# Fitting a nanobody to a 2'-5' RNA ligase family protein

The target was a 2'-5' RNA ligase family protein from Devosia sp., possibly a single domain of it. Its binding site comprised one face of a helix, a neighbouring loop and two strand phenylalanines.

Target sequence: MRYDPRQLCMFDAPSGQPMPSREKARRRPNKFFFAIRPPAGEATAISRLAATVASQHDGAPLNADNLHVSLNGVGAYATVPPDIVDRAITAAAAVDFAPFEVVVDRFLTWDNGPKRATVLRCSAGEAELKALYSVICTALMQSGIPAEEAPGTPHMTLFYSIAVLPEQHLTKPFAWRVDRFCMIHSIHGTGRHKLRGEWLLRGTRAVDNDQPSPTRLLF

The starting binder, a 126-residue nanobody: QVQLVESGGGPVEAGGSLRLSCAASGRTSDIAAMAWFRQAPGKEREFLSVLIMELENPSIADSVKGRFTMSRDPAKITVYLQMNGLKPEDTAVYYCAAISNPGGRNYKRPEEWDDWGQGTQVTVSS

In silico complex, binder last:
């Protein structure tokens, strides 16, 4: 099972993020990025949908453990740099963002290049995902990690193939409360995600200039 | 286990229309997709259409596109095949099929489907 056939599609391609060459991915196989994941029940159900559709198009669906909506990239490296990873963890711990709901119900193929991802998008929660992206981007830059400022379109990749499937809605949407985000370590060619950290989103509080920021939790 | 019952077949004149129904019962919550096939005398079963239960839009075989449409009853596990502009070569037994455990299978192949109805005869006279 591969997460991404080339590991180079971790960024939102429809919004103009160029895909790195496969040669670069082999030379820098250690990729770190932030994401949200569906809860286990939704992940199982989404994985089953992906398998059902992929079977018609010679696609390899992502399994439940690898399903995610990508947020910010940290980088791709030949050797894992401990200082950059530690700074990314520090940046994530500084994020102040309230939990929100997503409704994942739009099915389409992203026909924006030679590689085609069939994905799910949200009818609710897309603005919140973009806002969370922006907060994480600011935190990364404040920790000295260069960060792409323009978020792409949030999506969950089901599989890759040559097929272009028509856009439609799911008959029964998937919906859940996003109450955390994580950092994933992906190693090119292994098809597996390693969880490097997870942070809870806590509720918004009334801002008083004398009040400290809400506490963030780590593993 | 899923039980499927087709209905709506019968004789029809060329150019006419029929609407076939397939009602599913049993473990219907486990159904991932439903399909229509047909089998003319002396021929293999031919894929006509598939509806993936989580998606709105069916897929229709090129050979009948524009004449046949597939749909569902939103309130129950029943699928339909609307057949318009019928021709004598459409004469066949029409089958409904269901699959509960998809796993990288080709839906156009009859052997990939778990459950089948007994079929309903459609006979188109010239």
């Amino acid at each position: 099972m591969r997460y991404d056939p080339r590991q180079l599609c971790m960024f939102d391609a429809p919004s103009g993020q160029p895909m790195p060459s496969r040669e670069k991915a082999r030379r820098r196989p250690n990729k770190f990025f932030f994401a949200i994941r569906p809860p286990a029940g939704e992940a199982t159900a989404i994985s089953r949908l992906a398998a059902t559709v992929a079977s018609q198009h010679d696609g390899a669906p992502l399994n439940a453990d690898n399903l995610h909506v990508s947020l910010n990239g940290v980088g791709a490296y030949a050797t894992v740099p401990p200082d950059i990873v530690d700074r990314a963890i520090t940046a994530a711990a500084a994020v102040d963002f309230a939990p929100f709901e997503v409704v994942v119900d739009r099915f389409l193929t992203w026909d924006n290049g030679p590689k085609r991802a069939t994905v799910l998008r949200c009818s609710a929660g897309e603005a919140e995902l973009k806002a969370l992206y922006s907060v994480i981007c600011t935190a990364l830059m404040q920790s000295g990690i260069p960060a792409e400022e323009a978020p792409g379109t949030p999506h969950m990749t089901l599989f890759y193939s040559i097929a272009v499937l028509p856009e439609q809605h799911l008959t029964k949407p998937f919906a859940w409360r996003v109450d955390r985000f994580c950092m994933i370590h992906s190693i090119h060619g292994t098809g597996r995600h390693k969880l490097r950290g997870e942070w809870l989103l806590r509720g918004t509080r009334a801002v008083d200039n004398d009040q400290p920021s809400p506490t963030r939790l780590l593993f | 286990q899923v039980q499927l019952v087709e209905s709506g077949g019968g004789p029809v004149e060329a150019g006419g229309s029929l609407r076939l129904s397939c009602a599913a019962s049993g473990r219907t919550s486990d159904i991932a997709a439903m399909a229509w096939f047909r089998q003319a005398p002396g021929k293999e079963r031919e894929f006509l259409s598939v509806l993936i239960m989580e998606l709105e839009n069916p897929s229709i075989a090129d050979s009948v596109k524009g004449r046949f449409t597939m749909s569902r009853d939103p309130a129950k596990i029943t699928v339909y095949l609307q057949m318009n502009g019928l021709k004598p070569e459409d004469t066949a037994v029409y089958y409904c099929a269901a699959i509960s455990n998809p796993g990288g299978r080709n839906y156009k192949r009859p052997e990939e489907w778990d459950d089948w109805g007994q079929g309903t005869q459609v006979t188109v006279s010239s």

All structures and changes in binding described here were computed, and none was measured. Residues are numbered sequentially along each chain, without an antibody scheme.

The site's helical face ran from Arg48 to Gln56, and its loop from Pro166 to Lys172. Of the nanobody's three binding loops, CDR1 and CDR3 met the helix, while CDR2 reached both the helix and the target loop.

## CDR3 at the target helix

The first mutant combined G104A and Y107F, and predicted binding went up sharply. Binder Gly104 had only grazed the helix, whereas Ala104 made backbone hydrogen bonds to target Ser55 and Gln56. Binder Phe107 kept the tyrosine's packing against target Thr52 and Gln56, trading a hydrogen bond to the Thr52 backbone for one from its own backbone to Gln56. Alanine may have steadied the loop, although neither change was tested alone. This mutant became the running best.

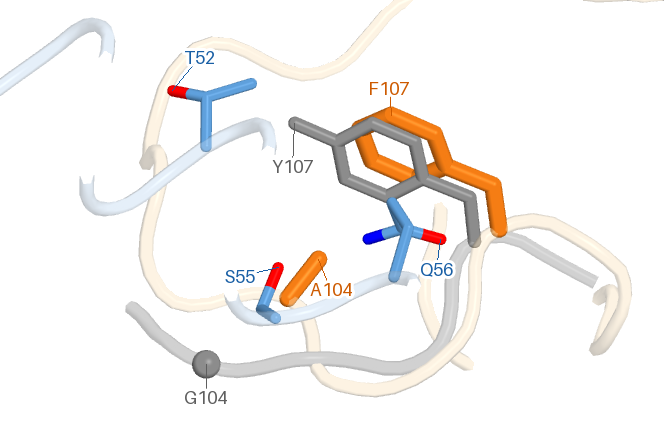
G104A and Y107F are shown with old side chains in gray, new ones in orange, and target Thr52, Ser55 and Gln56 in blue. The close-ups each come from a single predicted structure, whose polar contacts are dashed; the text counts only contacts that most of the models share.

## CDR2 and the target loop

Calculations indicated that E56D with A104G strongly disfavored complex formation. Binder Glu56 had rested against target His169 and Thr171, with its backbone bonded to Gln168. The mutant could not be placed reliably, so the cost of shortening this side chain could not be separated from that of undoing Ala104.

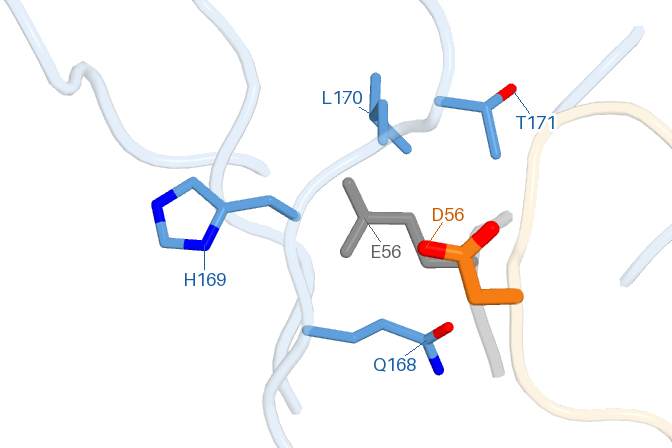
E56D is shown with target Gln168, His169, Leu170 and Thr171.

When I52H and L55N were introduced, predicted affinity fell steeply. Binder Ile52 had packed against target Thr52 and Val53, and binder Leu55 against target Leu49, Phe107 and Gln168. No dependable complex emerged, plausibly because polar replacements suited this largely hydrophobic surface poorly.

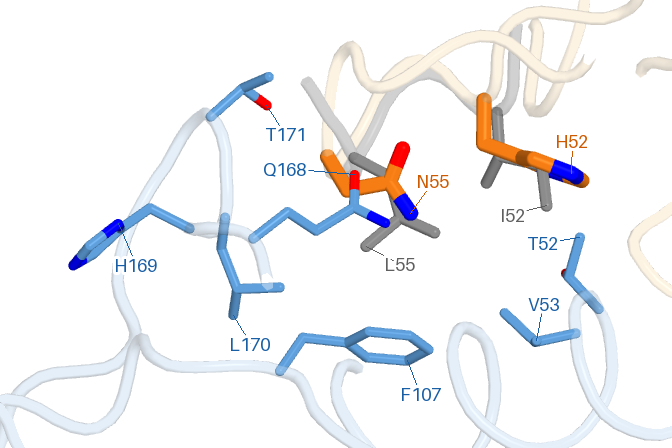
I52H and L55N are overlaid on the earlier pose, with target Thr52, Val53, Phe107 and Gln168 through Thr171.

The binder with L55Q and E56Y was a far weaker predicted hit than the running best. Its position on the target was uncertain, leaving no new contacts to inspect. An amide in place of leucine could have spoiled the hydrophobic packing, though the bulky tyrosine may also have contributed.

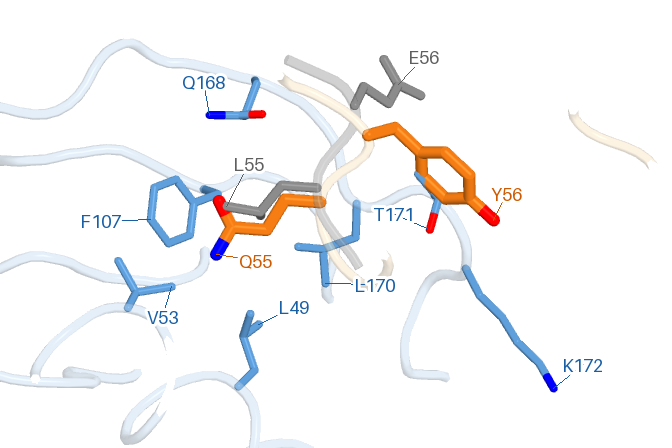
L55Q and E56Y are overlaid on the earlier pose, with target Leu49, Val53, Phe107, Gln168 and Leu170 through Lys172.

Per the model, binding after L55D and N57Q moved far downward. Binder Asn57 had both packed against and hydrogen-bonded to target Gln168, but the mutant had no trustworthy placement. Burying a charge is costly, so aspartate in the leucine's hydrophobic surroundings was the likelier cause.

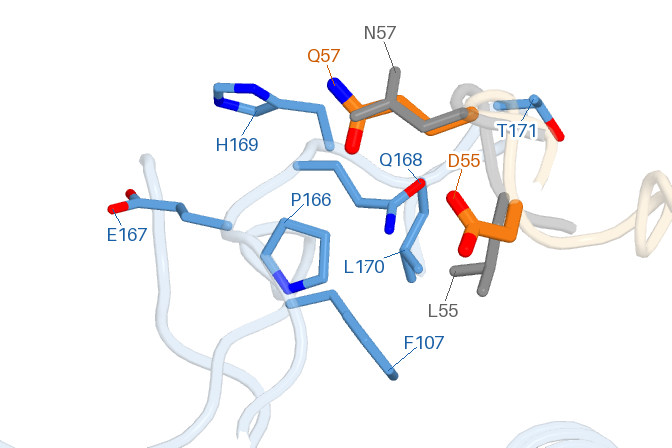
L55D and N57Q are overlaid on the earlier pose, with target Phe107 and Pro166 through Thr171.

## Across the helix and loop

Predicted engagement by the R105K and N106D mutant remained about the same. Binder Arg105 and Asn106 had only brushed the helix. Lys105 gained a backbone hydrogen bond to target Gln56, while Asp106 made no lasting contact, suggesting that these side chains were peripheral. The first mutant remained the running best.

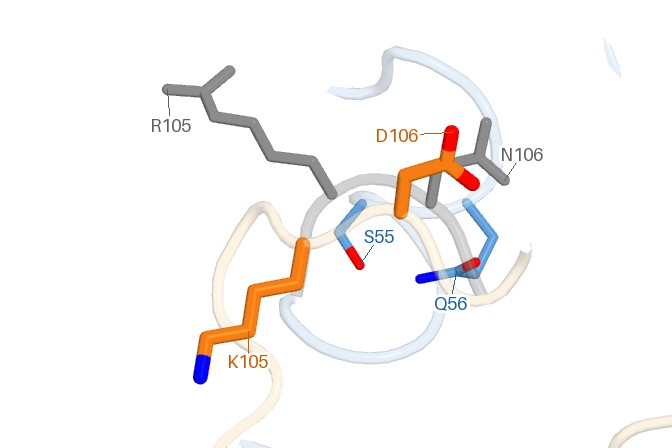
R105K and N106D are shown with target Ser55 and Gln56.

With N57I and R105K, predicted binding went up. Binder Ile57 kept the asparagine's contacts with target Gln168 and added packing against Pro166, whose nonpolar ring suits an aliphatic partner. The binder's Lys105 backbone bonded to target Ser55. Although CDR2 lost some packing against target Leu49 and His169, both changes were carried forward.

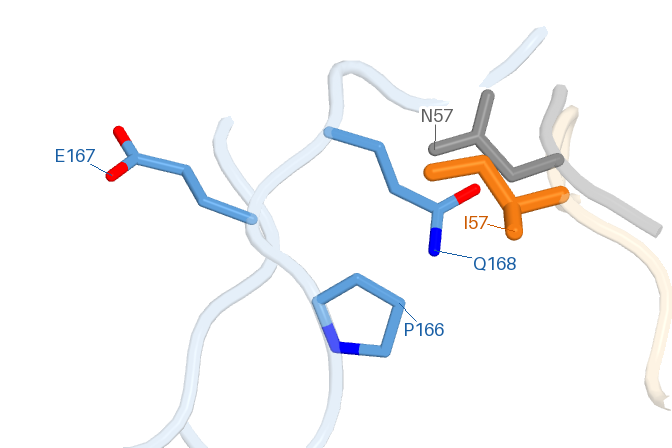
N57I is shown with target Pro166, Glu167 and Gln168.

Calculations indicated that A32V with E56V favored complex formation. In CDR1, Ala32 had scarcely reached target Arg48, whereas the larger Val32 packed against target Thr52. Binder Val56 kept the backbone bond to target Gln168 but gave up packing against Thr171. CDR3 gained backbone bonds to target Thr52 and Ser55 and lost one to Arg48, while binder Leu55 regained target Leu49. A closer fit along the helix may explain the gain, and both changes were kept.

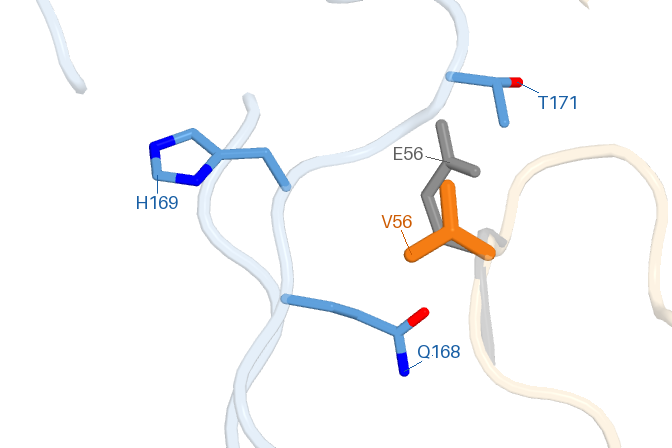
E56V is shown with target Gln168, His169 and Thr171.

When L55Q and A104K were put into the binder, predicted affinity dropped sharply, and no reliable arrangement was found. Binder Leu55 had again given way to a polar residue, while a long, charged lysine replaced the alanine beside target Ser55 and Gln56. Either could have been responsible.

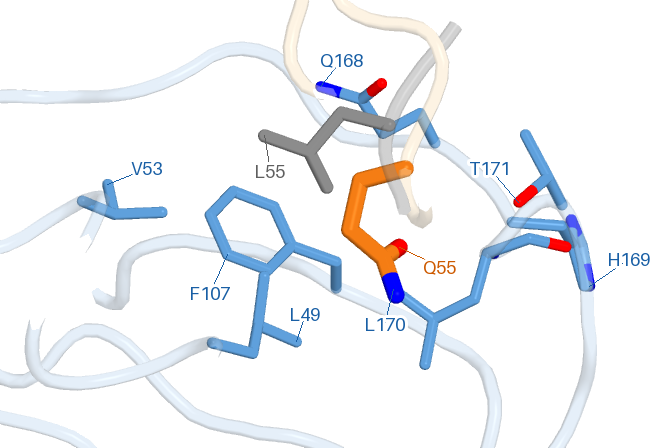
L55Q is overlaid on the earlier pose, with target Leu49, Val53, Phe107 and Gln168 through Thr171.

The binder carrying I31T and V56G was a much weaker predicted hit than the running best. The contacts did not explain this: binder residue 31 lost only a glancing touch on target Arg48, and Gly56 retained the backbone bond to target Gln168. Glycine may have made CDR2 too flexible.

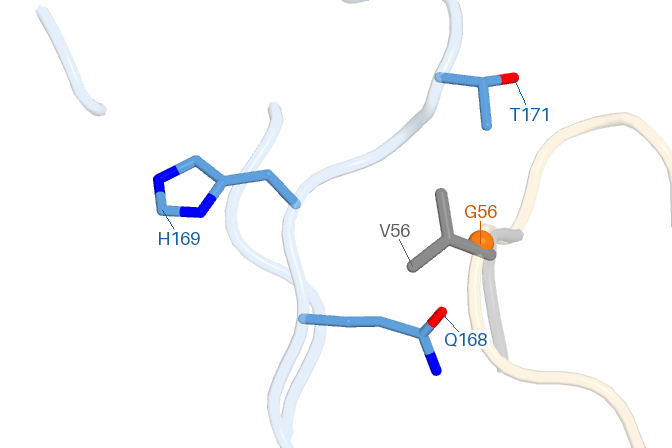
V56G is shown with target Gln168, His169 and Thr171.

In the model, binding after E54Q and G103Y moved upward. Binder Gln54 gave up the glutamate's packing against target Leu49, kept the backbone pairing with Thr171, and added hydrogen bonds to Thr171 and the Lys172 backbone. Binder Tyr103 lay against target Ala51, where glycine had offered no side chain. Both changes entered the running best, with their separate contributions unresolved.

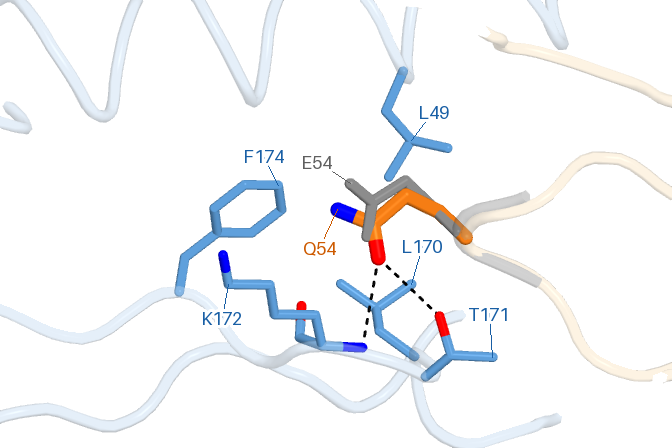
E54Q is shown with target Leu49, Leu170, Thr171, Lys172 and Phe174.

## Around target Thr52 and Gln168

Predicted engagement by the P102Y and F107T mutant waned greatly. Binder Pro102 had nestled against target Arg48, Ala51 and Thr52, with backbone bonds to Thr52 and Ser55; tyrosine retained only the Arg48 packing. Binder Thr107 hardly reached the helix that phenylalanine had covered. New contacts from binder Val50 and Ser59 to target Gln56 apparently could not make up for these losses.

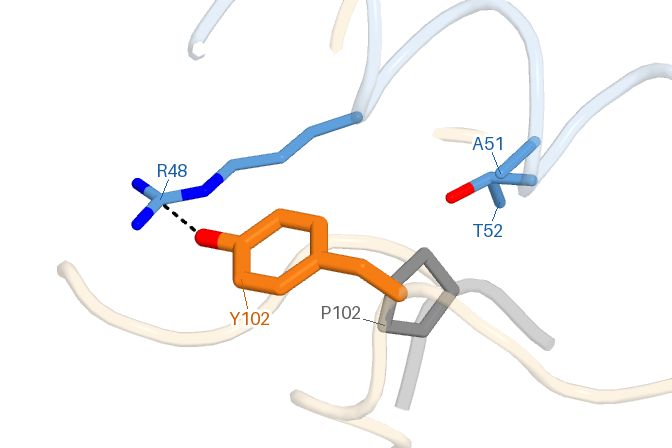
P102Y is shown with target Arg48, Ala51 and Thr52.

With S29D and V56I, predicted binding stayed roughly level. Neither serine nor aspartate at binder position 29 held a target contact. Binder Ile56 lost the valine's packing against target Gln168 but preserved the backbone bond, suggesting that this packing was dispensable. Neither change was kept.

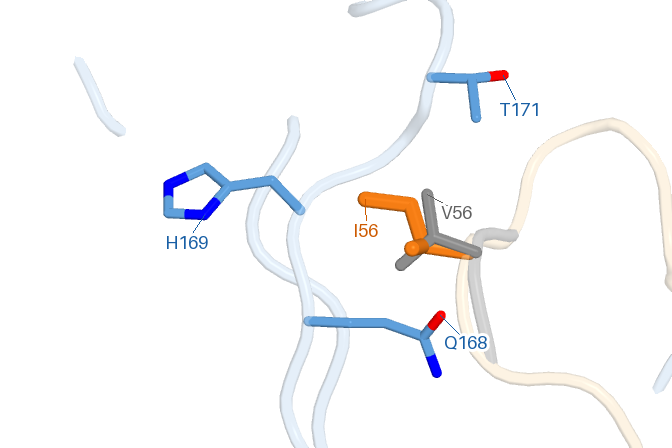
V56I is shown with target Gln168, His169 and Thr171.

Calculations indicated that I57V with Y103I disfavored complex formation. Binder Val57 retained the isoleucine's contacts, but Ile103 lost the tyrosine's hold on target Ala51, and hydrogen bonds to target Arg48, Thr52 and Thr171 disappeared elsewhere. This pointed toward loss of the aromatic ring as a cause, without isolating it.

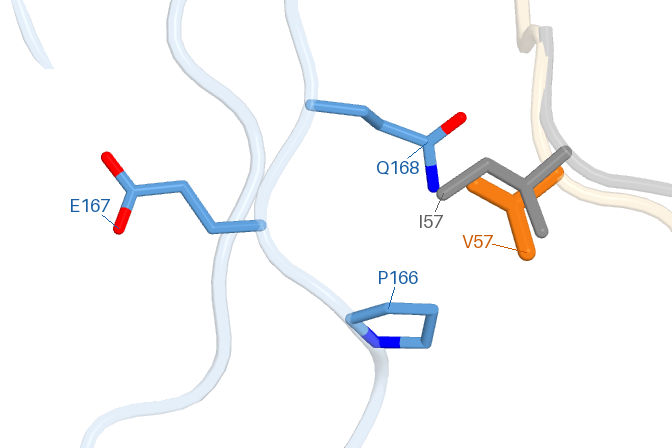
I57V is shown with target Pro166, Glu167 and Gln168.

When Q54E and I57N restored two starting residues, predicted affinity roughly held. Binder Glu54 traded the extra hydrogen bonds for packing against target Leu49, and Asn57 let go of target Pro166. Both kept their backbone bonds, which may have mattered more than their side chains. The result cautioned against crediting the earlier gains to Gln54 or Ile57 alone, and the running best was unchanged.

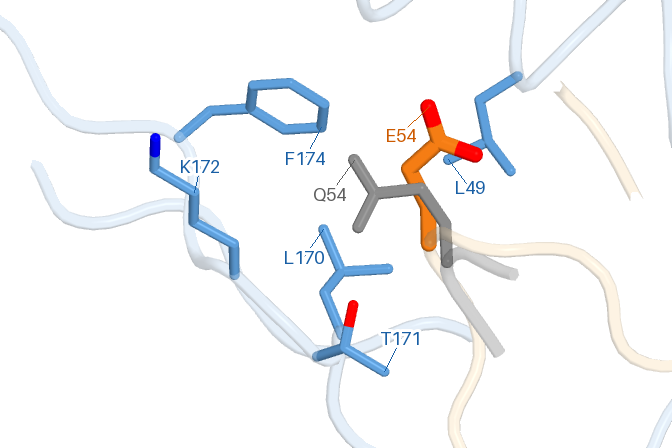
Q54E is shown with target Leu49, Leu170, Thr171, Lys172 and Phe174.

The binder with I57V and A104I was a far weaker predicted hit than the running best. Binder Val57 again preserved its contacts, while residue 104 switched its backbone bond from target Gln56 to Ser55. Binder Pro102 lost its packing against target Thr52 and its bond to Ser55, suggesting that the bulkier Ile104 displaced CDR3.

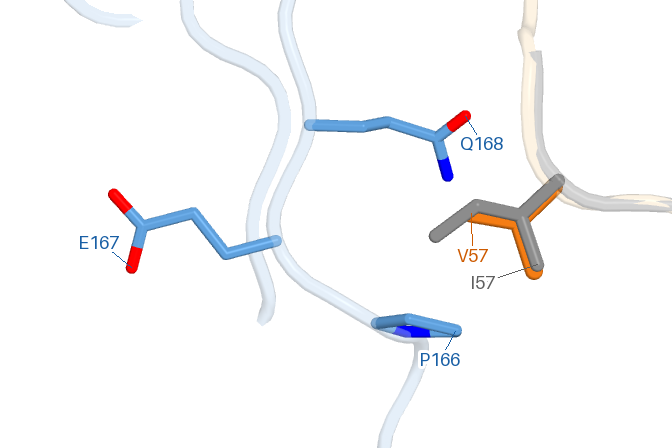
I57V is shown beside target Pro166, Glu167 and Gln168.

Per the model, binding after D30A and F107L moved downward. Binder Ala30 kept the backbone bond to target Arg48. Binder Leu107 still met target Gln56 but no longer reached Thr52, and binder Pro102 lost its bond to target Ser55. Leucine probably covered the helix less well than phenylalanine, although removing a negative charge near Arg48 may also have mattered.

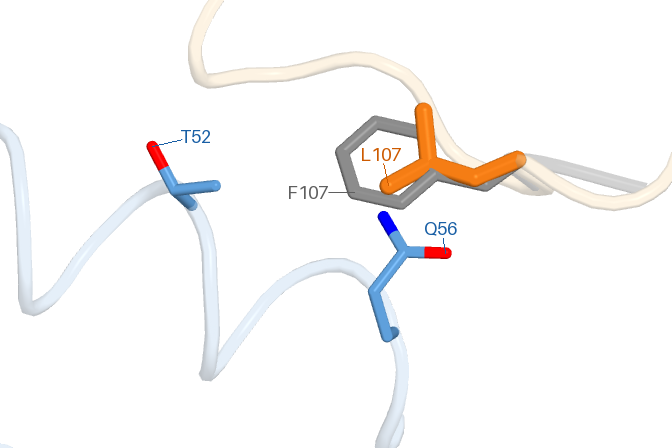
F107L is shown with target Thr52 and Gln56.

## The interface as a whole

The best design overall arose from the E54Q and G103Y mutant. It carried A32V, E54Q, E56V, N57I, G103Y, G104A, R105K and Y107F, had a confidently modelled interface, and was predicted to bind far better than the starting nanobody.

Final sequence: QVQLVESGGGPVEAGGSLRLSCAASGRTSDIVAMAWFRQAPGKEREFLSVLIMQLVIPSIADSVKGRFTMSRDPAKITVYLQMNGLKPEDTAVYYCAAISNPYAKNFKRPEEWDDWGQGTQVTVSS

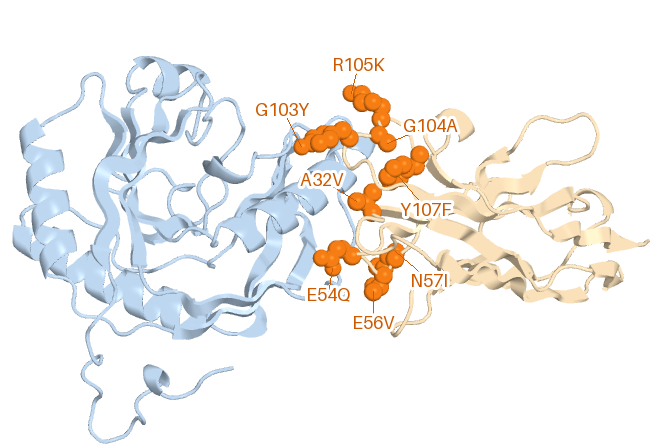
The final complex is shown with the target in pale blue, the binder in pale orange and side chains that differ from the start as orange spheres.

Against the target helix, the predictions favored a binder with proline at 102, a small alanine at 104, aromatic rings at 103 and 107, and branched hydrophobic residues at 32 and 52. Along the target loop, they favored backbone hydrogen bonds from binder positions 53, 54, 56 and 57 to target Thr171 and Gln168, with binder Leu55 against target Phe107. The binder tolerated glutamate or glutamine at 54, valine or isoleucine at 56, and asparagine or isoleucine at 57.

Because changes came in pairs, each preference remained an inference. Within that limit, the predictions favored avoiding polar or charged residues at binder position 55, glycine at 56, glycine or bulky side chains at 104, replacement of Pro102, and loss of the aromatic rings at 103 and 107.